The target was a DUF2787 domain-containing protein from Gammaproteobacteria. Its binding site combined a helical face, neighboring strands and loops, and its partner was a 65-residue minibinder with an N-terminal loop followed by two helices.

Target sequence: MHQNHTIDQAGFILPVSQSFTQLLFNALSAAPDMPPSTRAVTLNFRDPHYSSERGGYHPVEIRLIRHNEGWRFDYVTDFGFVGTVYPELEKILDFSWTQRYVFESRMGDLTQAEGRELYSLWQHNFVCYWQMDAYTTTVSWEI

Starting binder sequence: MLNIIFLIRFFLSDYEGLSDAEQFEQRMREGLKYYLEQGGEITEEELKEFEDFVKKFKKKIEENE

Here is the predicted structure of the unmutated complex.
């Protein structure tokens, strides 16, 4: 019997915490019923007041791929406005299990060790922001 | 990054003429300051880990500029 709420990492290991996986399962449980043929899910976490002028909490997109009766990580992506004259929403952090890579917009591609350190910091902050009710959550099932 | 828990307040990046590396450091230090102001505690080992983290990634940003 499955006792834990884990999400498979397919051999690309980042220090995923139990609180983060619990957060994701809580978000999935609150969503409308999953269609039977679902192949993946995308979770979007958005601060409705985030703007280039006010700041706020960065939008986060997380995609999971259906694997047997569980899930595998595809990616976790954090976005932010870049530019002063024509601000555009761009990827700031990208943790990709399927591409086996970690990117930060000011640092470039990171070594696996650097990526793990940065992931730990990002994850702790994200969980804290979620606990502070910083986000509106949208769950999109993909068929 | 054992046992270090801090809230990095979400920020406006005011355009103040700071480099990306300087803004990164400022945001990290603001997060620690906020954590301490809220009654957070930090050991000497955790503070050293924080300082090493900031120094390392600030340098990474500078090298990619």
């Amino acid at each position: 019997m499955h006792q834990n709420h884990t999400i498979d990492q397919a051999g690309f290991i980042l220090p995923v915490s139990q609180s983060f996986t619990q957060l994701l399962f809580n978000a999935l449980s609150a969503a409308p019923d999953m269609p039977p043929s679902t192949r993946a899910v995308t979770l979007n976490f958005r601060d409705p007041h985030y703007s280039s002028e006010r700041g706020g909490y960065h939008p986060v997109e997380i995609r999971l791929i259906r694997h047997n009766e569980g899930w595998r990580f595809d990616y976790v992506t954090d976005f932010g406005f870049v530019g002063t004259v024509y601000p555009e929403l761009e990827k700031i952090l990208d943790f990709s299990w399927t591409q086996r890579y970690v990117f930060e917009s000011r640092m470039g591609d990171l070594t696996q060790a650097e990526g793990r350190e940065l992931y730990s910091l990002w994850q702790h902050n994200f969980v804290c922001y979620w606990q502070m009710d910083a986000y509106t959550t949208t769950v999109s099932w993909e068929i | 990054m054992l046992n270090i828990i801090f809230l990095i307040r979400f920020f406006l990046s005011d355009y103040e003429g700071l480099s990306d590396a300087e803004q990164f450091e400022q945001r990290m230090r603001e997060g620690l300051k906020y954590y301490l102001e809220q009654g957070g505690e930090i050991t000497e080992e955790e503070l050293k880990e924080f300082e090493d983290f900031v120094k390392k990634f600030k340098k990474k940003i500078e090298e990619n500029e």

On the target, the helical face ran from Glu114 to Met132, with Arg106 and Met107 nearby and a loop spanning Tyr50 to His58. Each variant was made from the best design so far, called the template. All structures were modeled, so every effect on binding should be read as a prediction rather than a measurement.

## Variant 1: Phe57Met

Phe57, in the binder's second helix, rested against the target's Met107, Glu114 and Glu117. When it came to Phe57Met, predicted binding got far worse. The binder could not be placed with confidence, perhaps because a flexible methionine supported this patch less well than a flat ring. The starting design remained the template.

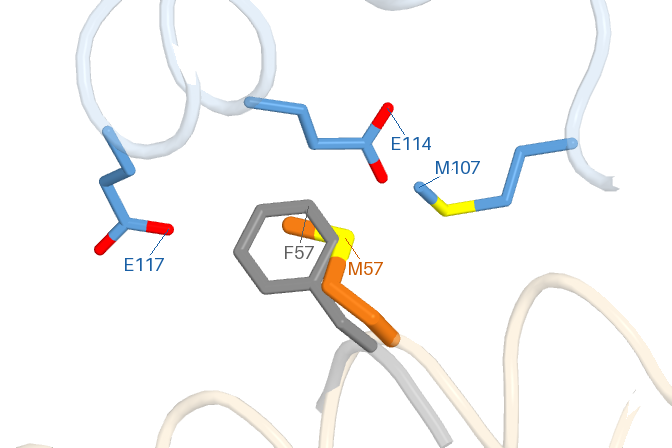
Phe57Met beside target Met107, Glu114 and Glu117, with the old side chain gray, the new one orange and target residues blue. Dashes in these pictures mark polar contacts in a single prediction; the text goes by what most predictions agree on, which may be fewer bonds.

## Variant 2: Phe24His

Phe24, in the binder's first helix, lay against target Arg106 and Met107. With Phe24His, the modeled complex seemed much more loosely bound, and the replacement was dropped. No reliable arrangement emerged. Histidine is aromatic but smaller and more polar, which may have suited the target's methionine poorly.

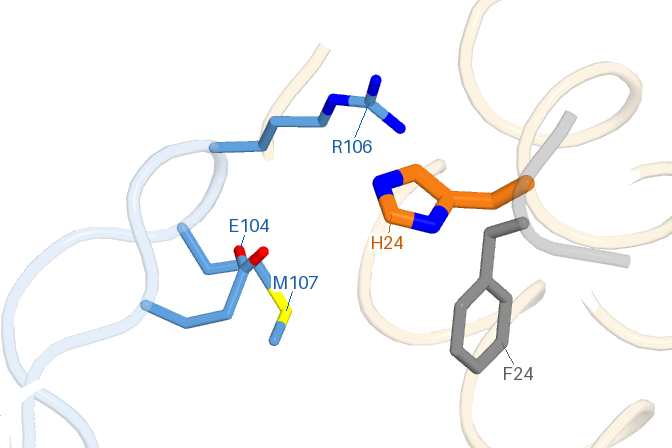
Phe24His near target Glu104, Arg106 and Met107.

## Variant 3: Lys56Arg

Lys56, in the binder's second helix, formed a salt bridge with target Glu117. Relative to the template, Lys56Arg made the design a better predicted binder, and it became the new template.

Arginine kept the bridge, and its broad guanidinium group may have paired more favorably with the carboxylate. Elsewhere, binder Arg9 gained contact with target Tyr57 while binder Phe10 eased away from target Gly55, so the benefit need not have been purely local.

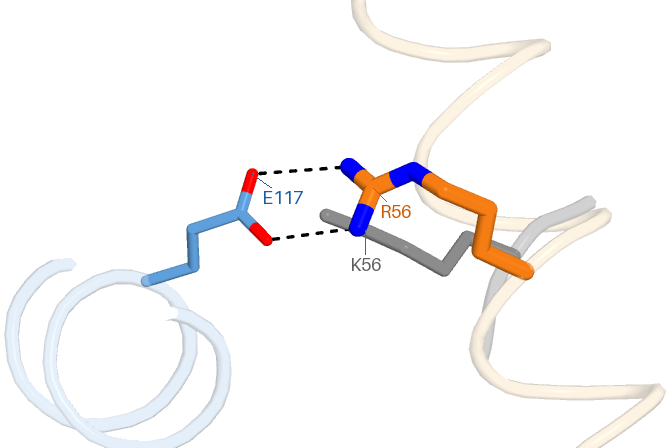
Lys56Arg beside target Glu117.

## Variant 4: Arg56Pro

Proline next took the place of binder Arg56, the partner of target Glu117. The Arg56Pro replacement sharply reduced predicted affinity and left the binder's position uncertain. Proline cannot form a salt bridge and lacks the backbone hydrogen that helices rely on, so both charge and shape probably suffered. Arginine stayed.

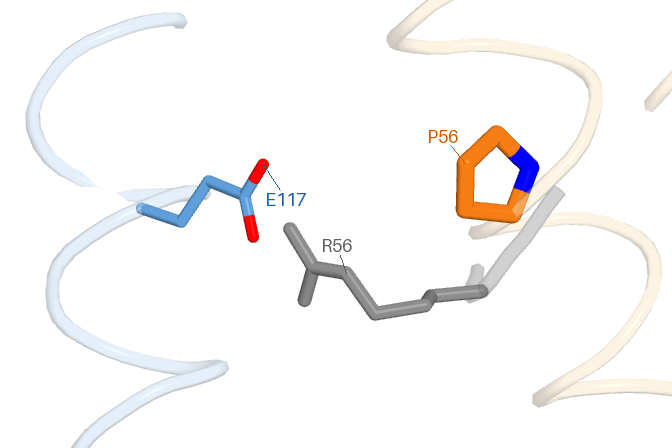
Arg56Pro beside target Glu117.

## Variant 5: Phe57Leu

Binder Phe57, still against target Met107, Glu114 and Glu117, was changed to leucine. Under Phe57Leu, computed binding was far worse, and the template stood. Without a trustworthy model of the complex, the cause could only be inferred: hydrophobicity alone apparently did not make up for the ring's size and shape.

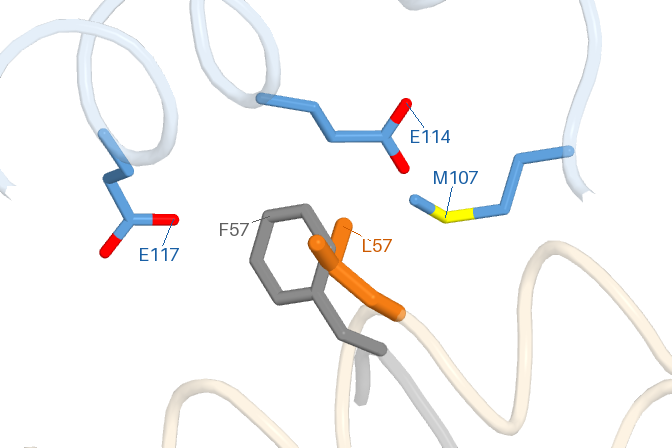
Phe57Leu with target Met107, Glu114 and Glu117.

## Variant 6: Arg56Ile

Isoleucine replaced binder Arg56, which had bridged to target Glu117. With Arg56Ile, the binder's predicted hold loosened greatly, and no dependable placement was found. Helices tolerate isoleucine much better than proline, so the missing positive charge was a plausible cause common to both variants. Arginine was retained.

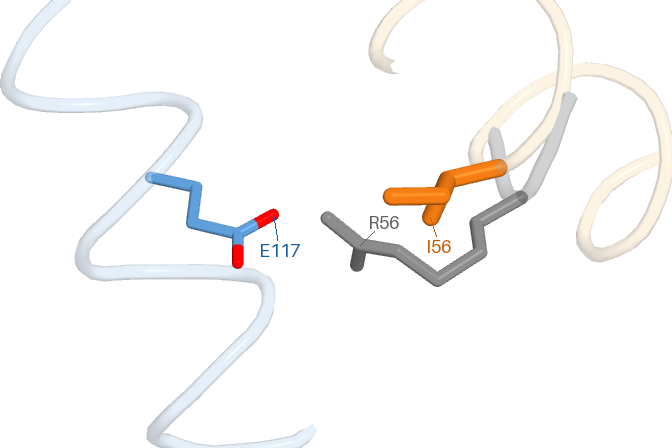
Arg56Ile beside target Glu117.

## Variant 7: Ile61Trp

Ile61, late in the binder's second helix, touched target Arg106 and Met107. As for Ile61Trp, predicted binding got much worse, and the variant was set aside. The model did not settle on a convincing complex, possibly because the bulky indole did not fit where isoleucine had.

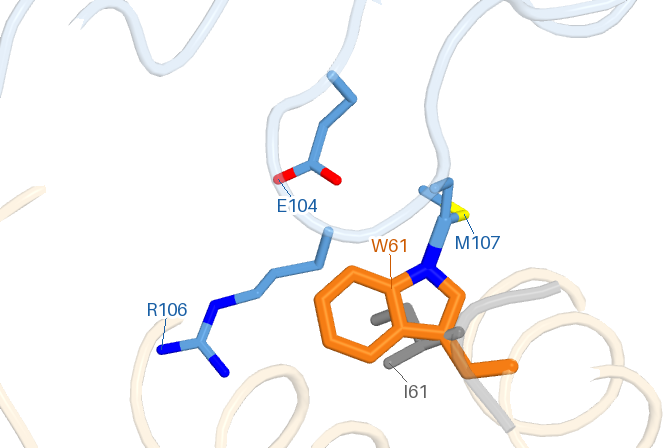
Ile61Trp near target Glu104, Arg106 and Met107.

## Variant 8: Phe10Ser

Phe10, in the binder's loop, only grazed target Gly55 and Gly56. With Phe10Ser, the modeled complex seemed more tightly bound. Serine sat against target His58 and hydrogen-bonded to it, suggesting that a small polar group served this spot better than a poorly buried ring. Ser10 joined Arg56 in the template.

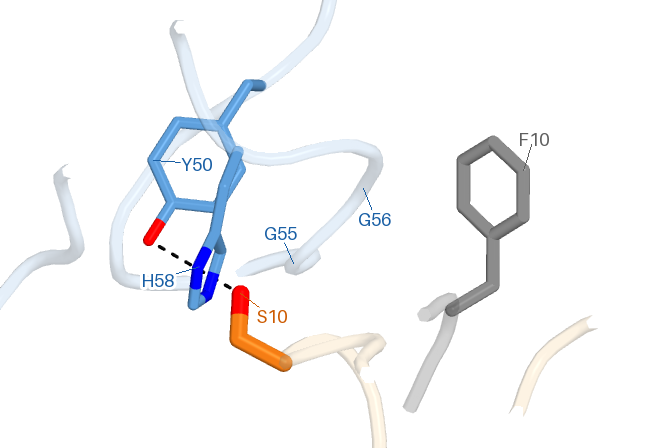
Phe10Ser near target Tyr50, Gly55, Gly56 and His58, with the old binder laid onto the new pose.

## Variant 9: Lys60Arg

Lys60, in the binder's second helix, lay along target Met107, Leu110 and Glu114, forming a salt bridge with the last. Relative to the template, Lys60Arg gave a far poorer predicted binder and was not kept.

Arginine preserved the bridge and added hydrogen bonds to the target backbone at Met107 and Asp109, but no longer touched Leu110. That lost packing may have mattered, although the contacts did not readily explain so large a drop. The same exchange had helped at binder position 56, a reminder that even conservative replacements depend on their surroundings.

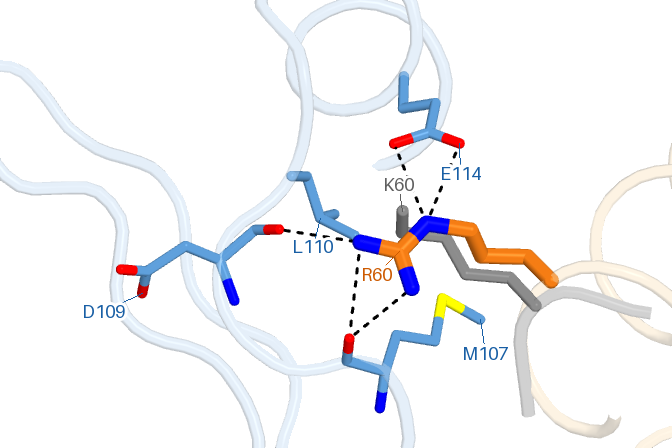
Lys60Arg among target Met107, Asp109, Leu110 and Glu114.

## Variant 10: Leu7Glu and Phe24Met

In the binder's loop, Leu7 hydrogen-bonded through its backbone to target Asn125 and Tyr129, while binder Phe24 touched target Met107. Together, the Leu7Glu and Phe24Met replacements greatly reduced predicted affinity, and neither was kept. The binding geometry was unresolved. A new charge near a largely nonpolar surface, the loss of a ring, or both could have been responsible.

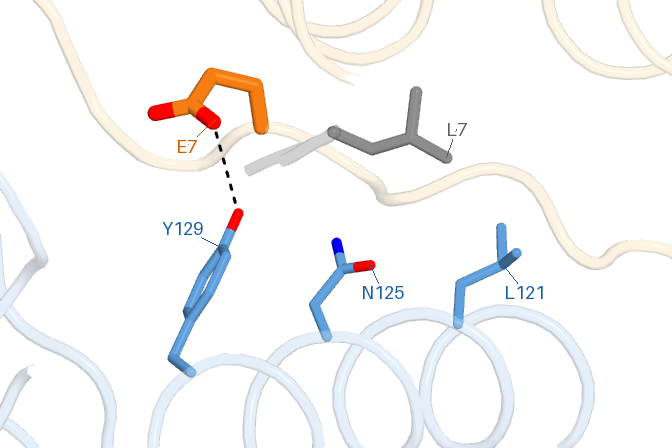
Leu7Glu near target Leu121, Asn125 and Tyr129.

## Variant 11: Ile5His

Ile5, in the binder's loop, leaned on target Cys128. Under Ile5His, computed binding was far worse. Histidine lost that contact and merely brushed target His124, which suggested that a nonpolar side chain helped seat the loop on the target's helix. Isoleucine stayed.

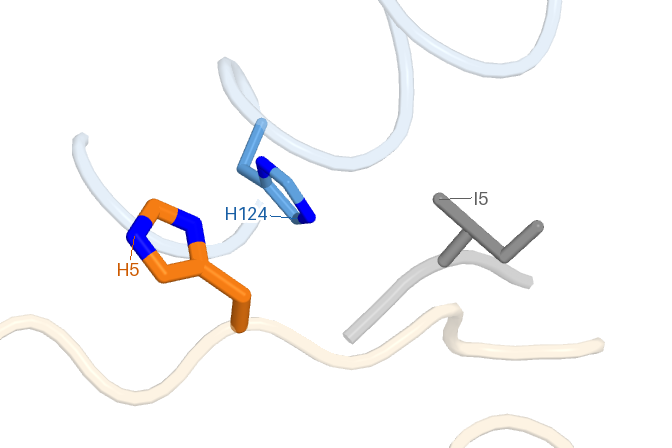
Ile5His near target His124, with the old binder laid onto the new pose.

## Variant 12: Phe53Lys

Phe53, in the binder's second helix, covered target Glu117 and Leu121. With Phe53Lys, the predicted hold on the target loosened markedly, so the template was unchanged.

Lysine hardly reached either residue and formed no salt bridge, despite the nearby glutamate. Packing was also lost between binder Ser10, Met28 and Phe57 and target His58, Leu121 and Glu114, respectively, while binder Arg27 came close to the like-charged target Arg106. Removing the ring probably unsettled the wider interface.

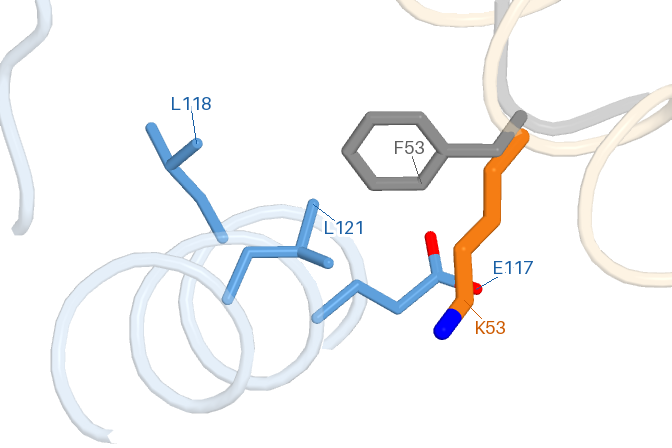
Phe53Lys with target Glu117, Leu118 and Leu121.

## Variant 13: Asn64Leu

Asn64, at the end of the binder's second helix, touched target Met107 and hydrogen-bonded to its backbone. When it came to Asn64Leu, predicted binding got far worse, with no credible placement of the binder. Leucine is similar in size, but its side chain cannot make that hydrogen bond, which may have anchored the helix end. Asparagine was retained.

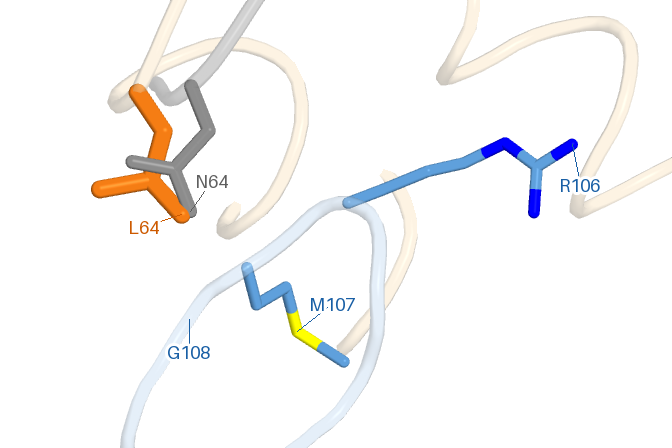
Asn64Leu beside target Arg106, Met107 and Gly108.

## Variant 14: Met1Trp

Met1, at the tip of the binder's loop, had no consistent contact with the target. With Met1Trp, the modeled complex seemed about as tightly bound as before. Tryptophan only skimmed target Leu121, probably burying too little surface to matter. The template kept methionine.

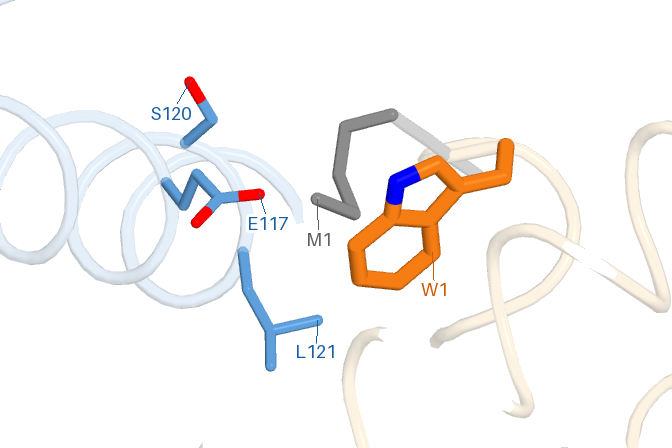
Met1Trp near target Glu117, Ser120 and Leu121.

## Variant 15: Phe57Lys

In this template, binder Phe57 touched target Leu118 as well as Met107, Glu114 and Glu117. By comparison, Phe57Lys made the design a much poorer predicted binder and was discarded. No reliable complex was obtained. Any attraction to the target's glutamates apparently failed to repay the loss of nonpolar packing.

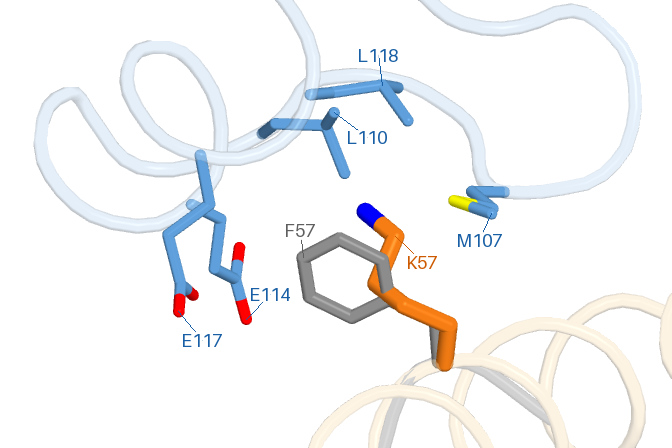
Phe57Lys among target Met107, Leu110, Glu114, Glu117 and Leu118, with the variant laid onto the earlier design's pose.

## Variant 16: Phe57Met

Methionine again replaced binder Phe57 against target Met107, Glu114, Glu117 and Leu118, now in a template carrying Ser10 and Arg56. The Phe57Met replacement reduced predicted affinity, though less severely than before.

Methionine reached target Met107 and Glu114 but not Glu117 or Leu118, consistent with its covering less surface than the ring. Binder Met1 gained contact with target Glu117, and binder Asn64 lost its packing against target Met107. Phenylalanine stayed.

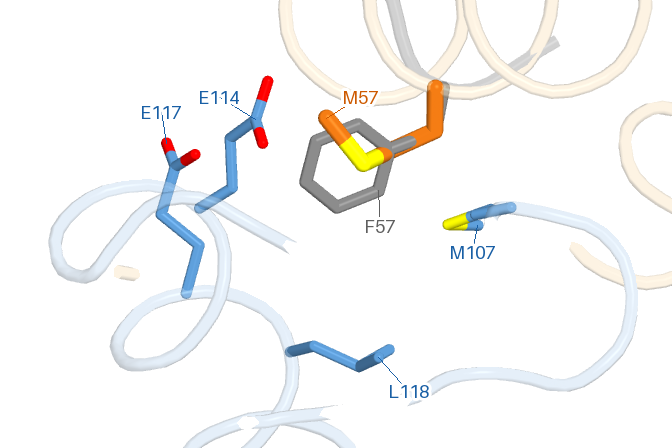
Phe57Met with target Met107, Glu114, Glu117 and Leu118.

## Variant 17: Phe24Arg

Arginine replaced binder Phe24, which rested on target Met107. Under Phe24Arg, computed binding was far worse, and the template stood. The binder's placement was uncertain, but a positive charge near target Arg106 was probably unfavorable. As with histidine, the loss of a large nonpolar ring may also have counted.

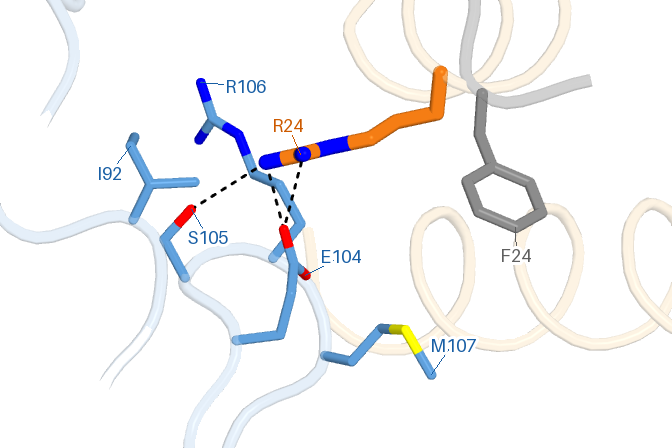
Phe24Arg near target Ile92, Glu104, Ser105, Arg106 and Met107.

## Variant 18: Ile8Phe and Arg27Glu

Ile8, in the binder's loop, made only glancing contact with target Asn125 and Tyr129, and Arg27, in its first helix, had no steady partner on the target. With Ile8Phe and Arg27Glu, the binder's predicted hold tightened greatly, and both entered the template.

Binder Phe8 nestled among target Leu93, Leu118, Leu121, Trp122 and Asn125, while binder Glu27 formed a salt bridge with target Arg106. Filling a hydrophobic pocket and matching a charge were both plausible gains, but neither replacement was tested alone. Binder Ser10 also shifted its packing from target His58 to Gly55, and binder Met28 lost contact with target Leu121.

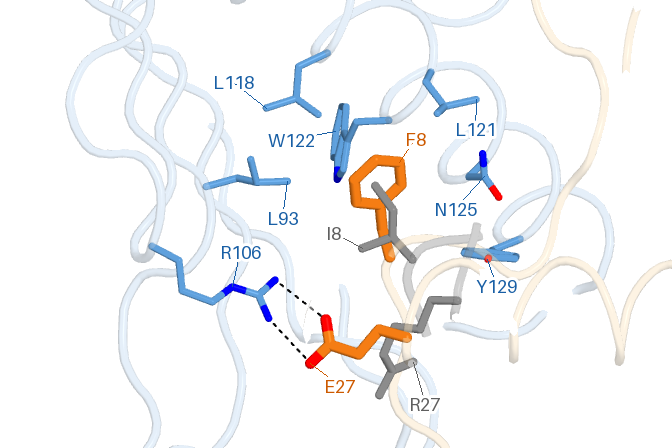
Ile8Phe and Arg27Glu with target Leu93, Arg106, Leu118, Leu121, Trp122, Asn125 and Tyr129.

## Variant 19: Ser10Leu

Binder Ser10 touched target Gly55, shared a backbone hydrogen bond with Gly56 and still hydrogen-bonded to His58. As for Ser10Leu, predicted binding got far worse, so serine was kept.

Leucine lost those bonds and scarcely met the target's glycines. Binder Ile4 and Phe6 also lost backbone hydrogen bonds to target Asn125 and Tyr129, respectively, and binder Ile5 left target His124. Like phenylalanine earlier, a large nonpolar residue seemed to keep this part of the loop from seating closely.

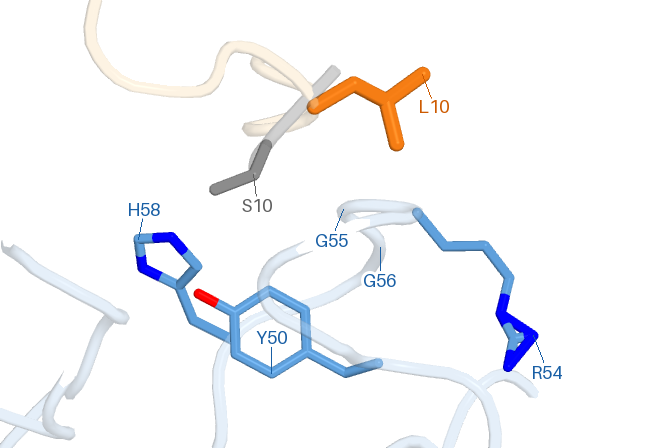
Ser10Leu near target Tyr50, Arg54, Gly55, Gly56 and His58.

## The resulting design

The best design overall was variant 18, which carried Ile8Phe, Phe10Ser, Arg27Glu and Lys56Arg. It was predicted to bind far better than the starting design, and its interface was modeled with confidence.

Final binder sequence: MLNIIFLFRSFLSDYEGLSDAEQFEQEMREGLKYYLEQGGEITEEELKEFEDFVKRFKKKIEENE

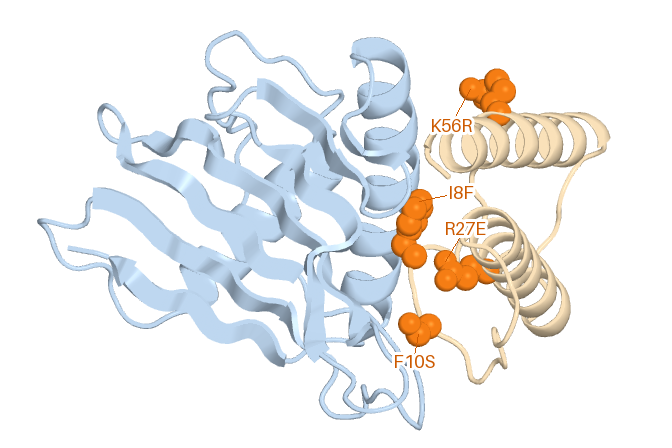
The final complex, with the target pale blue, the binder pale orange and side chains that differ from the start as orange spheres.

In the binder's loop, the predictions favored a nonpolar residue at position 5 against target Cys128, a small hydrogen-bonding residue at 10 beside target His58, and a backbone able to bond with target Asn125 and Tyr129. They also favored, as a pair, an aromatic ring at 8 in the pocket by target Trp122 and an acidic residue at 27 facing target Arg106.

On the binder's helices, they favored phenylalanine at 24, 53 and 57 and isoleucine at 61, covering the target surface around Met107, Glu117 and Leu121. The preferred polar partners were arginine at 56 for target Glu117, lysine at 60 for target Glu114, and asparagine at 64 for the target backbone around Met107. The predictions argued against trading those rings for smaller or charged side chains, adding bulk at 10 or 61, swapping in arginine at 60, or giving up the charge at 56 or the hydrogen bonding at 64.